The target is the tellurite resistance methyltransferase TehB-like domain-containing protein from Solirubrobacterales.

Target sequence: MSEREHWNEKHSRVQVGGWMPRPWLVDHRALLEDVSPGRALDVACGRGREALYLAEAGFEVDAVDISDVAVDAVQQAADERGLPVRATRVDLLTAPEPFPGAPYDVVIGFYFLQRSLLGPIVEALAPGGLVFYETFTRDHVEVLGREMGRDFLLDHNELLDAFSDLRVLRYREAVIGDDRSRAVASIAARKR

Starting minibinder: MIFSEEEYREIAYRIQKGEFEEIAEELSDDYDEDEIDMIYHEALQFIHEKGELDEFFKEVKES

Predicted complex (target, then binder):
């Protein structure tokens, strides 16, 4: 069994709590087998759930967030586990070149929406690279009655439009969740 | 707006100080952690639109 296959078997088991990588990435992890382990970018990495996951899968990960506390925590967790993660504070709201380490073989964005970065995310992909992206849609308010600012909700088909130059491999707009439902759009797409 | 301007700023401040888990527990009846991530981003965008983002981070750093 290869190290990648062993890693997939180990991390296929259900883990409880907010420290696990988001299910969209884990459930579609087989797509990562189509990309040689290389470089990954975690945009607005927060607590680094996905960054650490990708590093364990064999990627060298750049993790960026505007929060010093998040960056320091991710870097400490990576260093303690011997994982190749470089966590950096980037002011994603104002930075003229938010992703100076591009290109990347994988780019991920989870529960973060700044529309001006969607183009730069596509540009940051290497040829053959994959994007995984997921966040709330308008249905989170309009169908589920939750309260969230309209500017931070995807319009219907918005990810398809934003990533229209990529080959869509997986896509959903769905209400998901058992105890606390959420309305999300989720995509996995590849750059030619 | 979900929160007042003052509440958004306080939420952002506390998260920048490393109190995400505390905020998540306090708001858990109404919001999950991914919703709180979005609330944080809403707050930062609001502060940015007022031209106060640099001042905000300076206050966090100095406190």
């Amino acid at each position: 069994m290869s190290e990648r296959e062993h890693w997939n078997e180990k991390h296929s088991r259900v883990q409880v709590g907010g420290w696990m990588p988001r299910p969209w990435l884990v459930d579609h992890r087989a797509l990562l087998e189509d990309v040689s382990p290389g470089r990954a970018l975690d945009v607005a990495c927060g607590r680094g759930r996905e960054a650490l996951y990708l590093a364990e899968a064999g990627f060298e990960v750049d993790a960026v967030d505007i929060s010093d506390v998040a960056v320091d925590a991710v870097q400490q967790a990576a260093d303690e586990r011997g994982l190749p993660v470089r966590a950096t504070r980037v002011d994603l709201l104002t930075a003229p070149e938010p992703f100076p380490g591009a290109p990347y073989d994988v780019v991920i964005g989870f529960y973060f929406l700044q529309r001006s970065l969607l183009g730069p995310i596509v540009e940051a992909l290497a040829p053959g690279g994959l994007v995984f992206y997921e966040t709330f849609t308008r249905d989170h308010v309009e169908v589920l009655g939750r309260e969230m600012g309209r500017d931070f909700l995807l319009d219907h088909n918005e990810l398809l439009d934003a990533f229209s130059d990529l080959r869509v491999l997986r896509y959903r707009e769905a209400v998901i969740g058992d105890d606390r439902s959420r309305a999300v759009a989720s995509i996995a797409a590849r750059k030619r | 707006m979900i929160f007042s301007e003052e509440e958004y700023r306080e939420i952002a401040y506390r998260i920048q100080k490393g109190e995400f888990e505390e905020i998540a527990e306090e708001l858990s009846d109404d919001y999950d952690e991914d919703e709180i991530d979005m609330i944080y981003h809403e707050a930062l965008q609001f502060i940015h639109e007022k031209g106060e983002l640099d001042e905000f981070f300076k206050e966090v750093k100095e406190s």

Every structure and binding effect described here is a computed prediction, not an experimental finding.

We begin with proline in place of Glu42, in the binder's third helix, and predicted binding is weaker. The glutamate rests against the target's Phe152 and hydrogen-bonds to the backbone of its Gly149. Proline keeps only the Phe152 contact and, lacking a backbone NH, probably strains the helix. The starting design remains the running best.

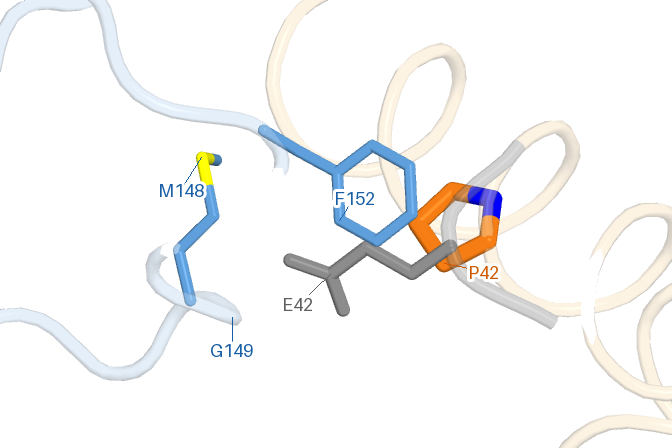
Proline in place of Glu42 near target Met148, Gly149 and Phe152, with the old side chain gray, the new one orange and target residues blue. These views use one predicted model apiece and draw its polar contacts as dashes; some don't hold up in repeat predictions, and the text doesn't count them.

In the binder's fourth helix, we try arginine in place of Leu53 and tyrosine in place of Phe57. This variant is expected to be a weaker binder. The original pair lies against the target's Leu93 and Ile66. Arginine gains a salt bridge to target Asp91 but brings its positive charge close to Arg89, while tyrosine only grazes Ile66 and Arg89. The new bridge seems a poor trade for hydrophobic contact.

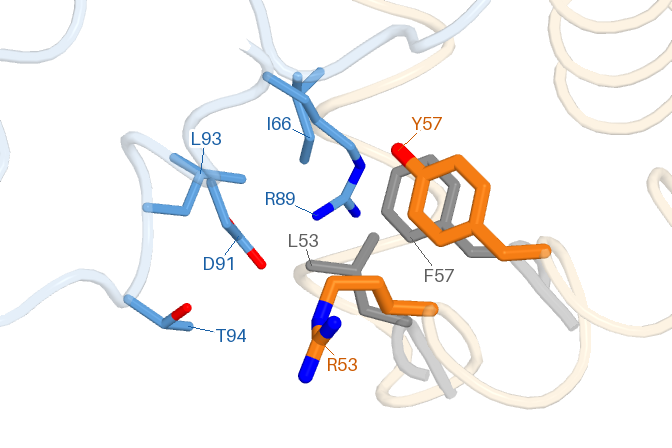
Arginine in place of Leu53 and tyrosine in place of Phe57, with target Ile66, Arg89, Asp91 and Leu93.

Next come methionine in place of Ile2, arginine in place of Asp32 and tryptophan in place of Met38. Predicted binding is much weaker. Methionine keeps the old loop contacts with target Glu147 and Met148. Arginine, also in a loop, exchanges a salt bridge to target Arg182 for one to Asp179. In the third helix, Met38 nestles among the target's Tyr111, Phe112, Phe136, Met148 and Phe152, and tryptophan loses Tyr111 and Phe112. A rigid ring may fit poorly there, though the charge reversal could matter too.

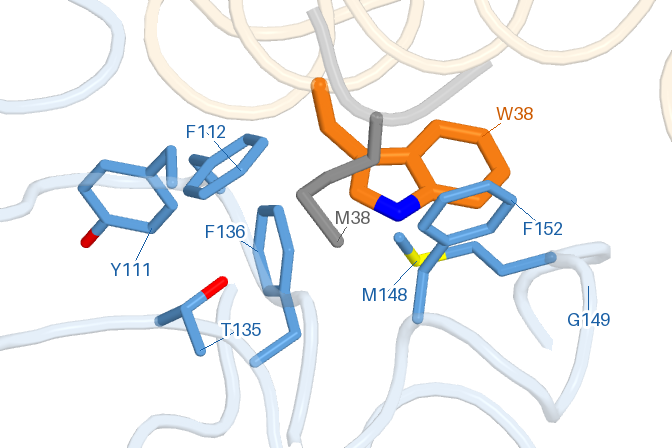
Tryptophan in place of Met38, among target Tyr111, Phe112, Phe136, Met148 and Phe152.

With tyrosine in place of His41 and methionine in place of Glu42, predicted binding is stronger. Histidine touches only the target's Phe112, whereas tyrosine also reaches Leu113 and Phe152 and hydrogen-bonds to the Leu113 backbone. Methionine gives up the bond to target Gly149 but offers Phe152 a nonpolar neighbor. Either swap could be responsible, and both go into the new running best.

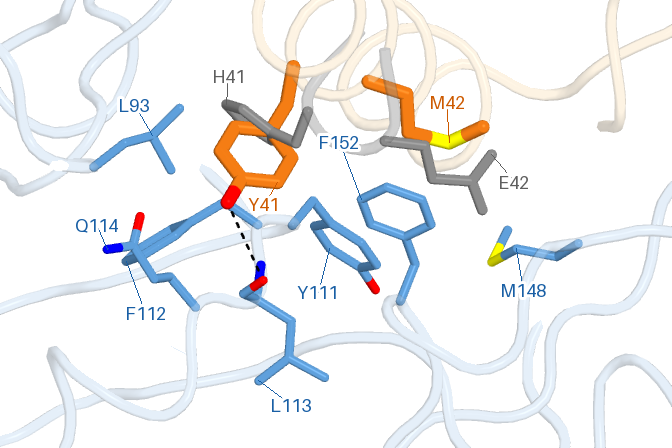
Tyrosine in place of His41 and methionine in place of Glu42, with target Phe112, Leu113 and Phe152.

Now we put glutamate back in place of Met42, with lysine in place of His48 farther along the helix. We get what is expected to be a much weaker binder. Glutamate recovers its bond to target Gly149. Lysine stays beside target Leu93 and Thr94 and bonds to the Leu93 backbone, but loses histidine's contact with Ile66 and hydrogen bond to Asp91. The whole binder also shifts, making the cause hard to locate.

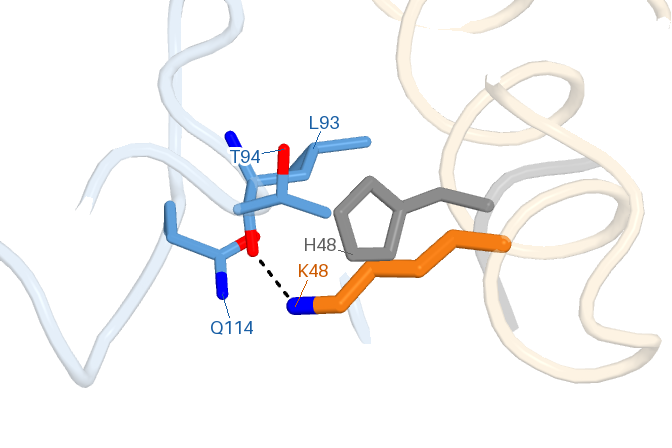
Lysine in place of His48 near target Leu93, Thr94 and Gln114, with the old binder laid onto the new pose.

The next variant has aspartate in place of Glu35, in the third helix. Predicted binding is far weaker. Glutamate lies against the target's Phe136 and His140, hydrogen-bonds to that histidine, and forms salt bridges with Arg146 and Arg180. With aspartate, the binder cannot be placed on the target with any confidence. The charge is the same and the side chain just one carbon shorter, so reach probably matters here.

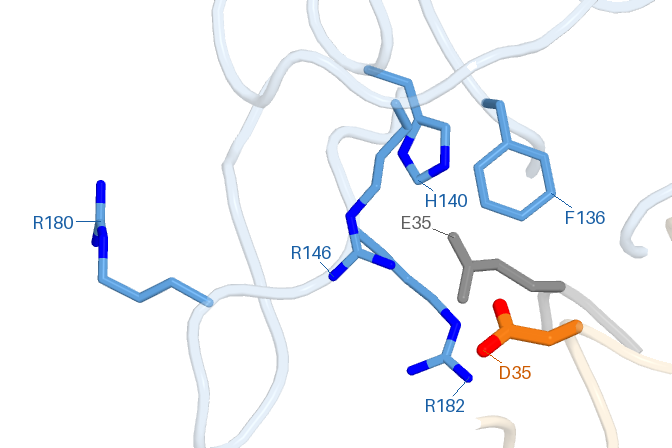
Aspartate in place of Glu35, with target Phe136, His140, Arg146 and Arg180.

Take proline in place of Glu21, asparagine in place of Asp37 and histidine in place of Gln45. Together they make predicted binding weaker. Glu21, in the second helix, only brushes target Trp19, and proline finds no lasting partner. Histidine keeps target Phe152 but loses Leu93. The likeliest cost is at position 37, where aspartate pairs with the target's Arg22, Arg47 and Arg49, while neutral asparagine merely skims Tyr111.

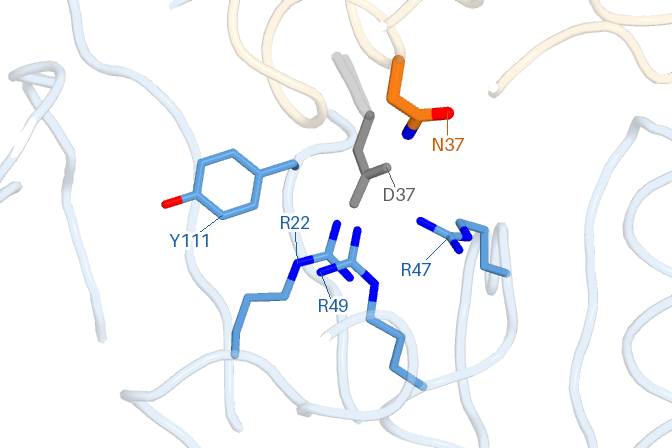
Asparagine in place of Asp37, with target Arg22, Arg47, Arg49 and Tyr111.

A variant with aspartate in place of Glu21 and tyrosine in place of His48 is expected to be a far weaker binder. Aspartate gains a salt bridge to target Arg47. Tyrosine keeps target Leu93 and Thr94 but, like lysine earlier, loses Ile66 and the bond to Asp91. That pattern suggests histidine fits this spot better, although neither replacement is tested alone.

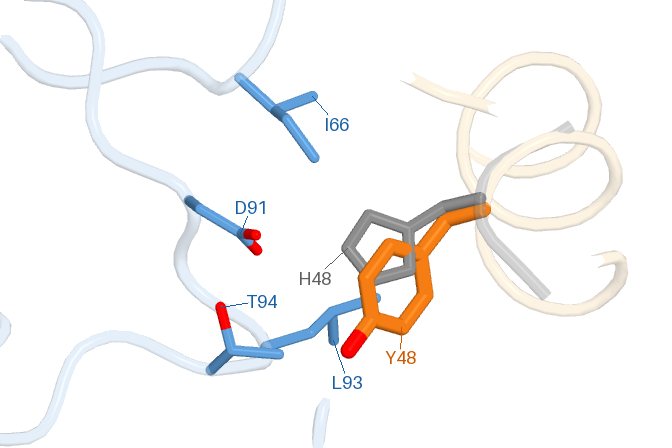
Tyrosine in place of His48, with target Ile66, Asp91, Leu93 and Thr94.

With asparagine in place of Glu21 as the only swap, predicted binding is stronger. Glutamate brushes the target's Trp19, and asparagine lightly touches both Trp19 and Arg47. Elsewhere, the binder's Phe57 loses contact with target Arg89. These small differences do not explain the gain. Asn21 joins the running best.

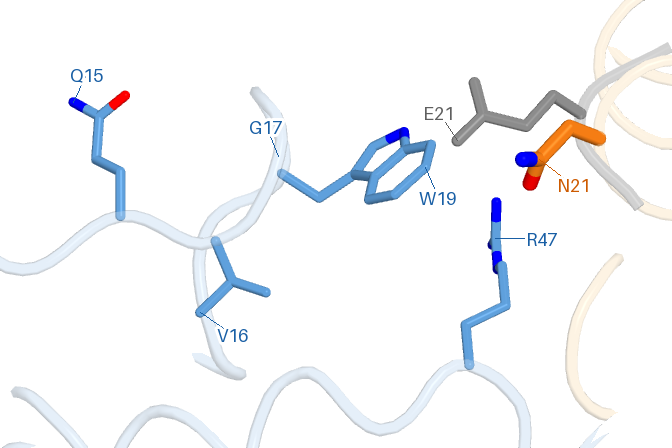
Asparagine in place of Glu21, near target Trp19 and Arg47.

Staying in the second helix, we try lysine in place of Ala24, and predicted binding is much weaker. Alanine just reaches the target's Arg47, while lysine holds no consistent contact. Farther off, the binder's Asp34 loses its hydrogen bond to target Tyr111. A long, positive side chain may be unwelcome so near an arginine.

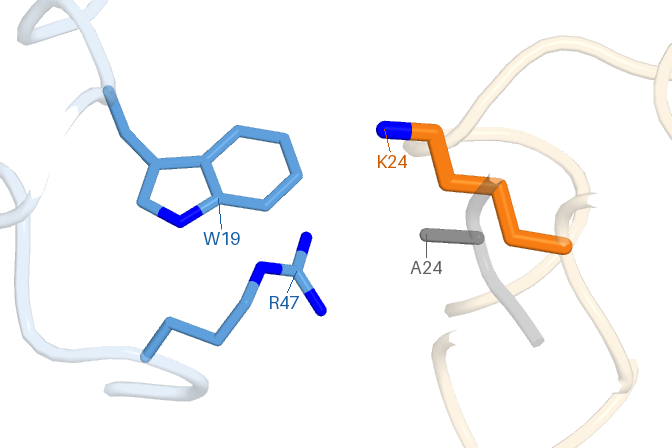
Lysine in place of Ala24, near target Trp19 and Arg47.

Serine in place of Gly18, in the loop before that helix, gives what is expected to be a much weaker binder. Both residues only graze target Val69, but the binder's Tyr40 loses its contacts with target Gly46 and Asp65, including a hydrogen bond to the latter. Perhaps the loop needs a backbone shape that glycine adopts more easily.

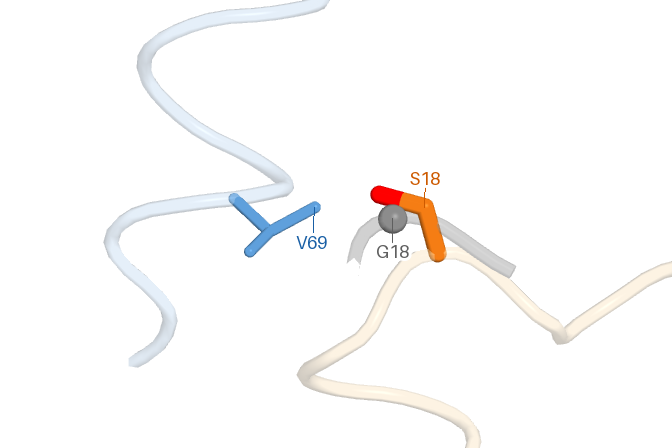
Serine in place of Gly18, beside target Val69.

Back in the third helix, we combine arginine in place of Tyr40, histidine in place of Tyr41 and phenylalanine in place of Leu44. Predicted binding is stronger. Arginine replaces a hydrogen bond to target Asp65 with a salt bridge, and phenylalanine covers target Ser67 as well as the Ile66 that leucine touches. Histidine retreats to target Phe112 alone, and the binder's His48 loses its bond to Asp91, so neither that bond nor Tyr41 appears essential. We cannot divide the credit, and all three swaps enter the running best.

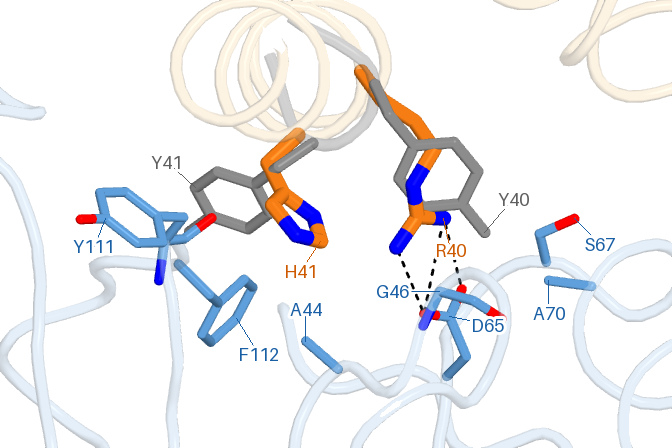
Arginine in place of Tyr40 and histidine in place of Tyr41, with target Gly46, Asp65 and Phe112.

Consider serine in place of Gln16, glutamate in place of Asp37 and glutamine in place of Met42. This variant is expected to be a weaker binder. In the first helix, serine loses glutamine's hydrogen bonds to target Ser67 and Asp68. Glutamate keeps aspartate's charge yet loses the salt bridges to target Arg22 and Arg49, suggesting that length matters too. Gln42 keeps target Phe152 and restores the bond to Gly149, which apparently cannot offset the losses.

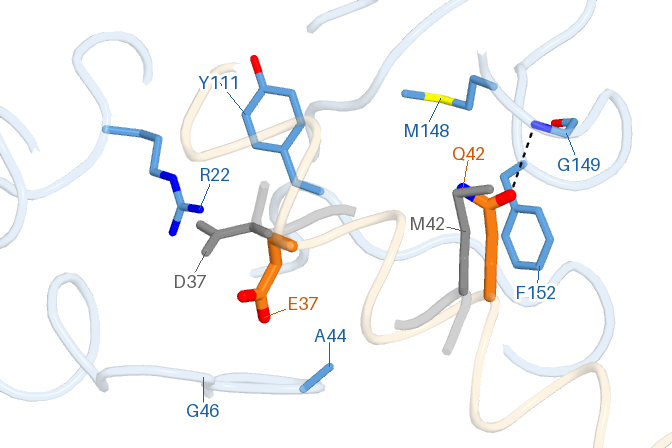
Glutamate in place of Asp37 and glutamine in place of Met42, with target Arg22, Tyr111, Gly149 and Phe152.

With tyrosine in place of Gly18, glutamate in place of Asp32 and histidine in place of Glu35, predicted binding is far weaker. Tyrosine loses glycine's light touch on target Val69, while Glu32 preserves the salt bridge to target Arg182. Histidine lies against target Phe136 and Met148 but forfeits the bonds to His140 and Arg146. Positions 18 and 35 have each proved sensitive alone, so both are suspects.

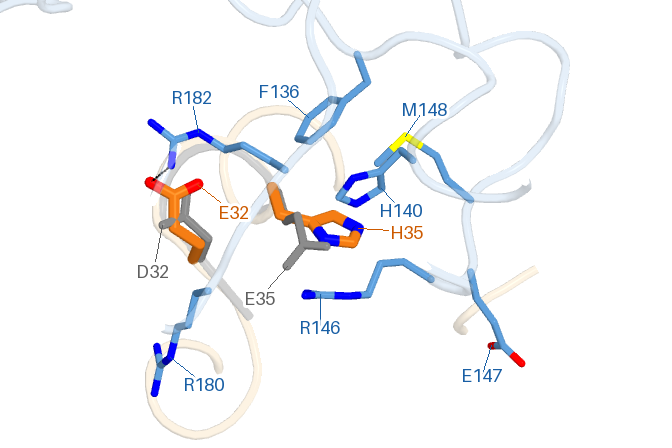
Histidine in place of Glu35 and glutamate in place of Asp32, with target Phe136, His140, Arg146 and Arg182.

Glutamine in place of Glu33, at the start of the third helix, leaves predicted binding about the same. Glutamate touches target Trp19 and pairs with Arg49, whereas glutamine hydrogen-bonds to Arg47. One polar contact seems to stand in for another, and the running best keeps Glu33.

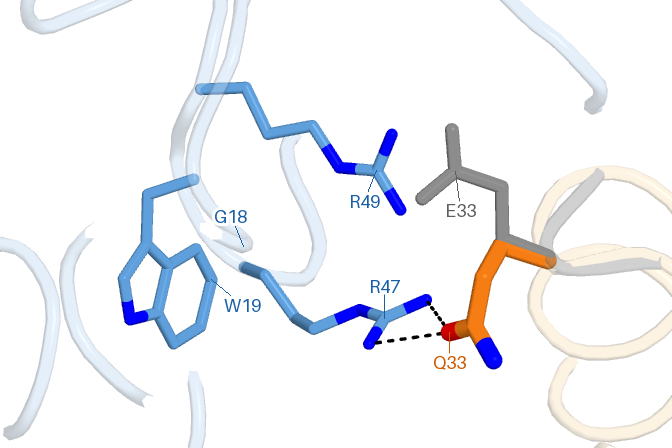
Glutamine in place of Glu33, with target Trp19, Arg47 and Arg49.

The best design overall carries Asn21, Arg40, Met42 and Phe44, with position 41 back to histidine. It is expected to be a much stronger binder than the starting design, and its modelled interface is confident.

Final sequence: MIFSEEEYREIAYRIQKGEFNEIAEELSDDYDEDEIDMIRHMAFQFIHEKGELDEFFKEVKES

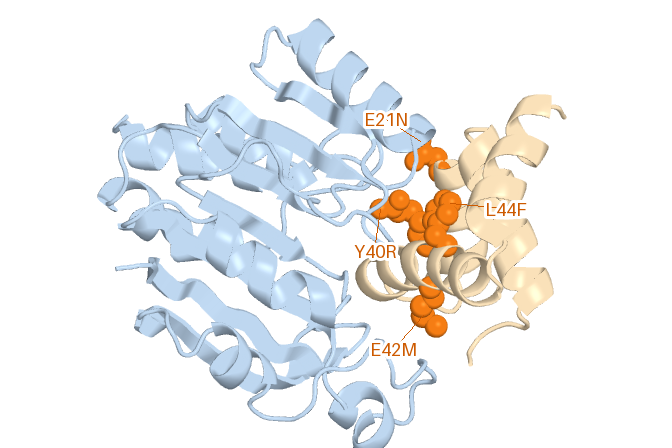
The final complex, with the target pale blue, the binder pale orange and side chains that differ from the start as orange spheres.

So what does this target want? The predictions favor a binder whose third helix carries most of the interface, with acids at one end facing the target's arginines. The binder's Glu35 reaches target His140 and Arg146, Asp37 meets Arg22 and Arg49, and Asp34 and the loop residue Asp32 hold Arg182. Length appears to count alongside charge, with glutamate preferred at 35 and aspartate at 37, while position 33 tolerates a neutral amide.

Farther along, the favored design puts flexible methionines at 38 and 42 against the target's aromatic patch, arginine at 40 opposite Asp65, phenylalanine at 44 over Ile66 and histidine at 48 by Leu93. Around them, it keeps Gln16 for hydrogen bonds, asparagine at 21, and hydrophobic residues at 53 and 57, though most of these choices are tested only in combination.

The predictions argue most clearly against shortening Glu35, replacing Gly18, or putting lysine at 24 or proline at 42. They also caution against giving up hydrophobic contact just to gain a salt bridge.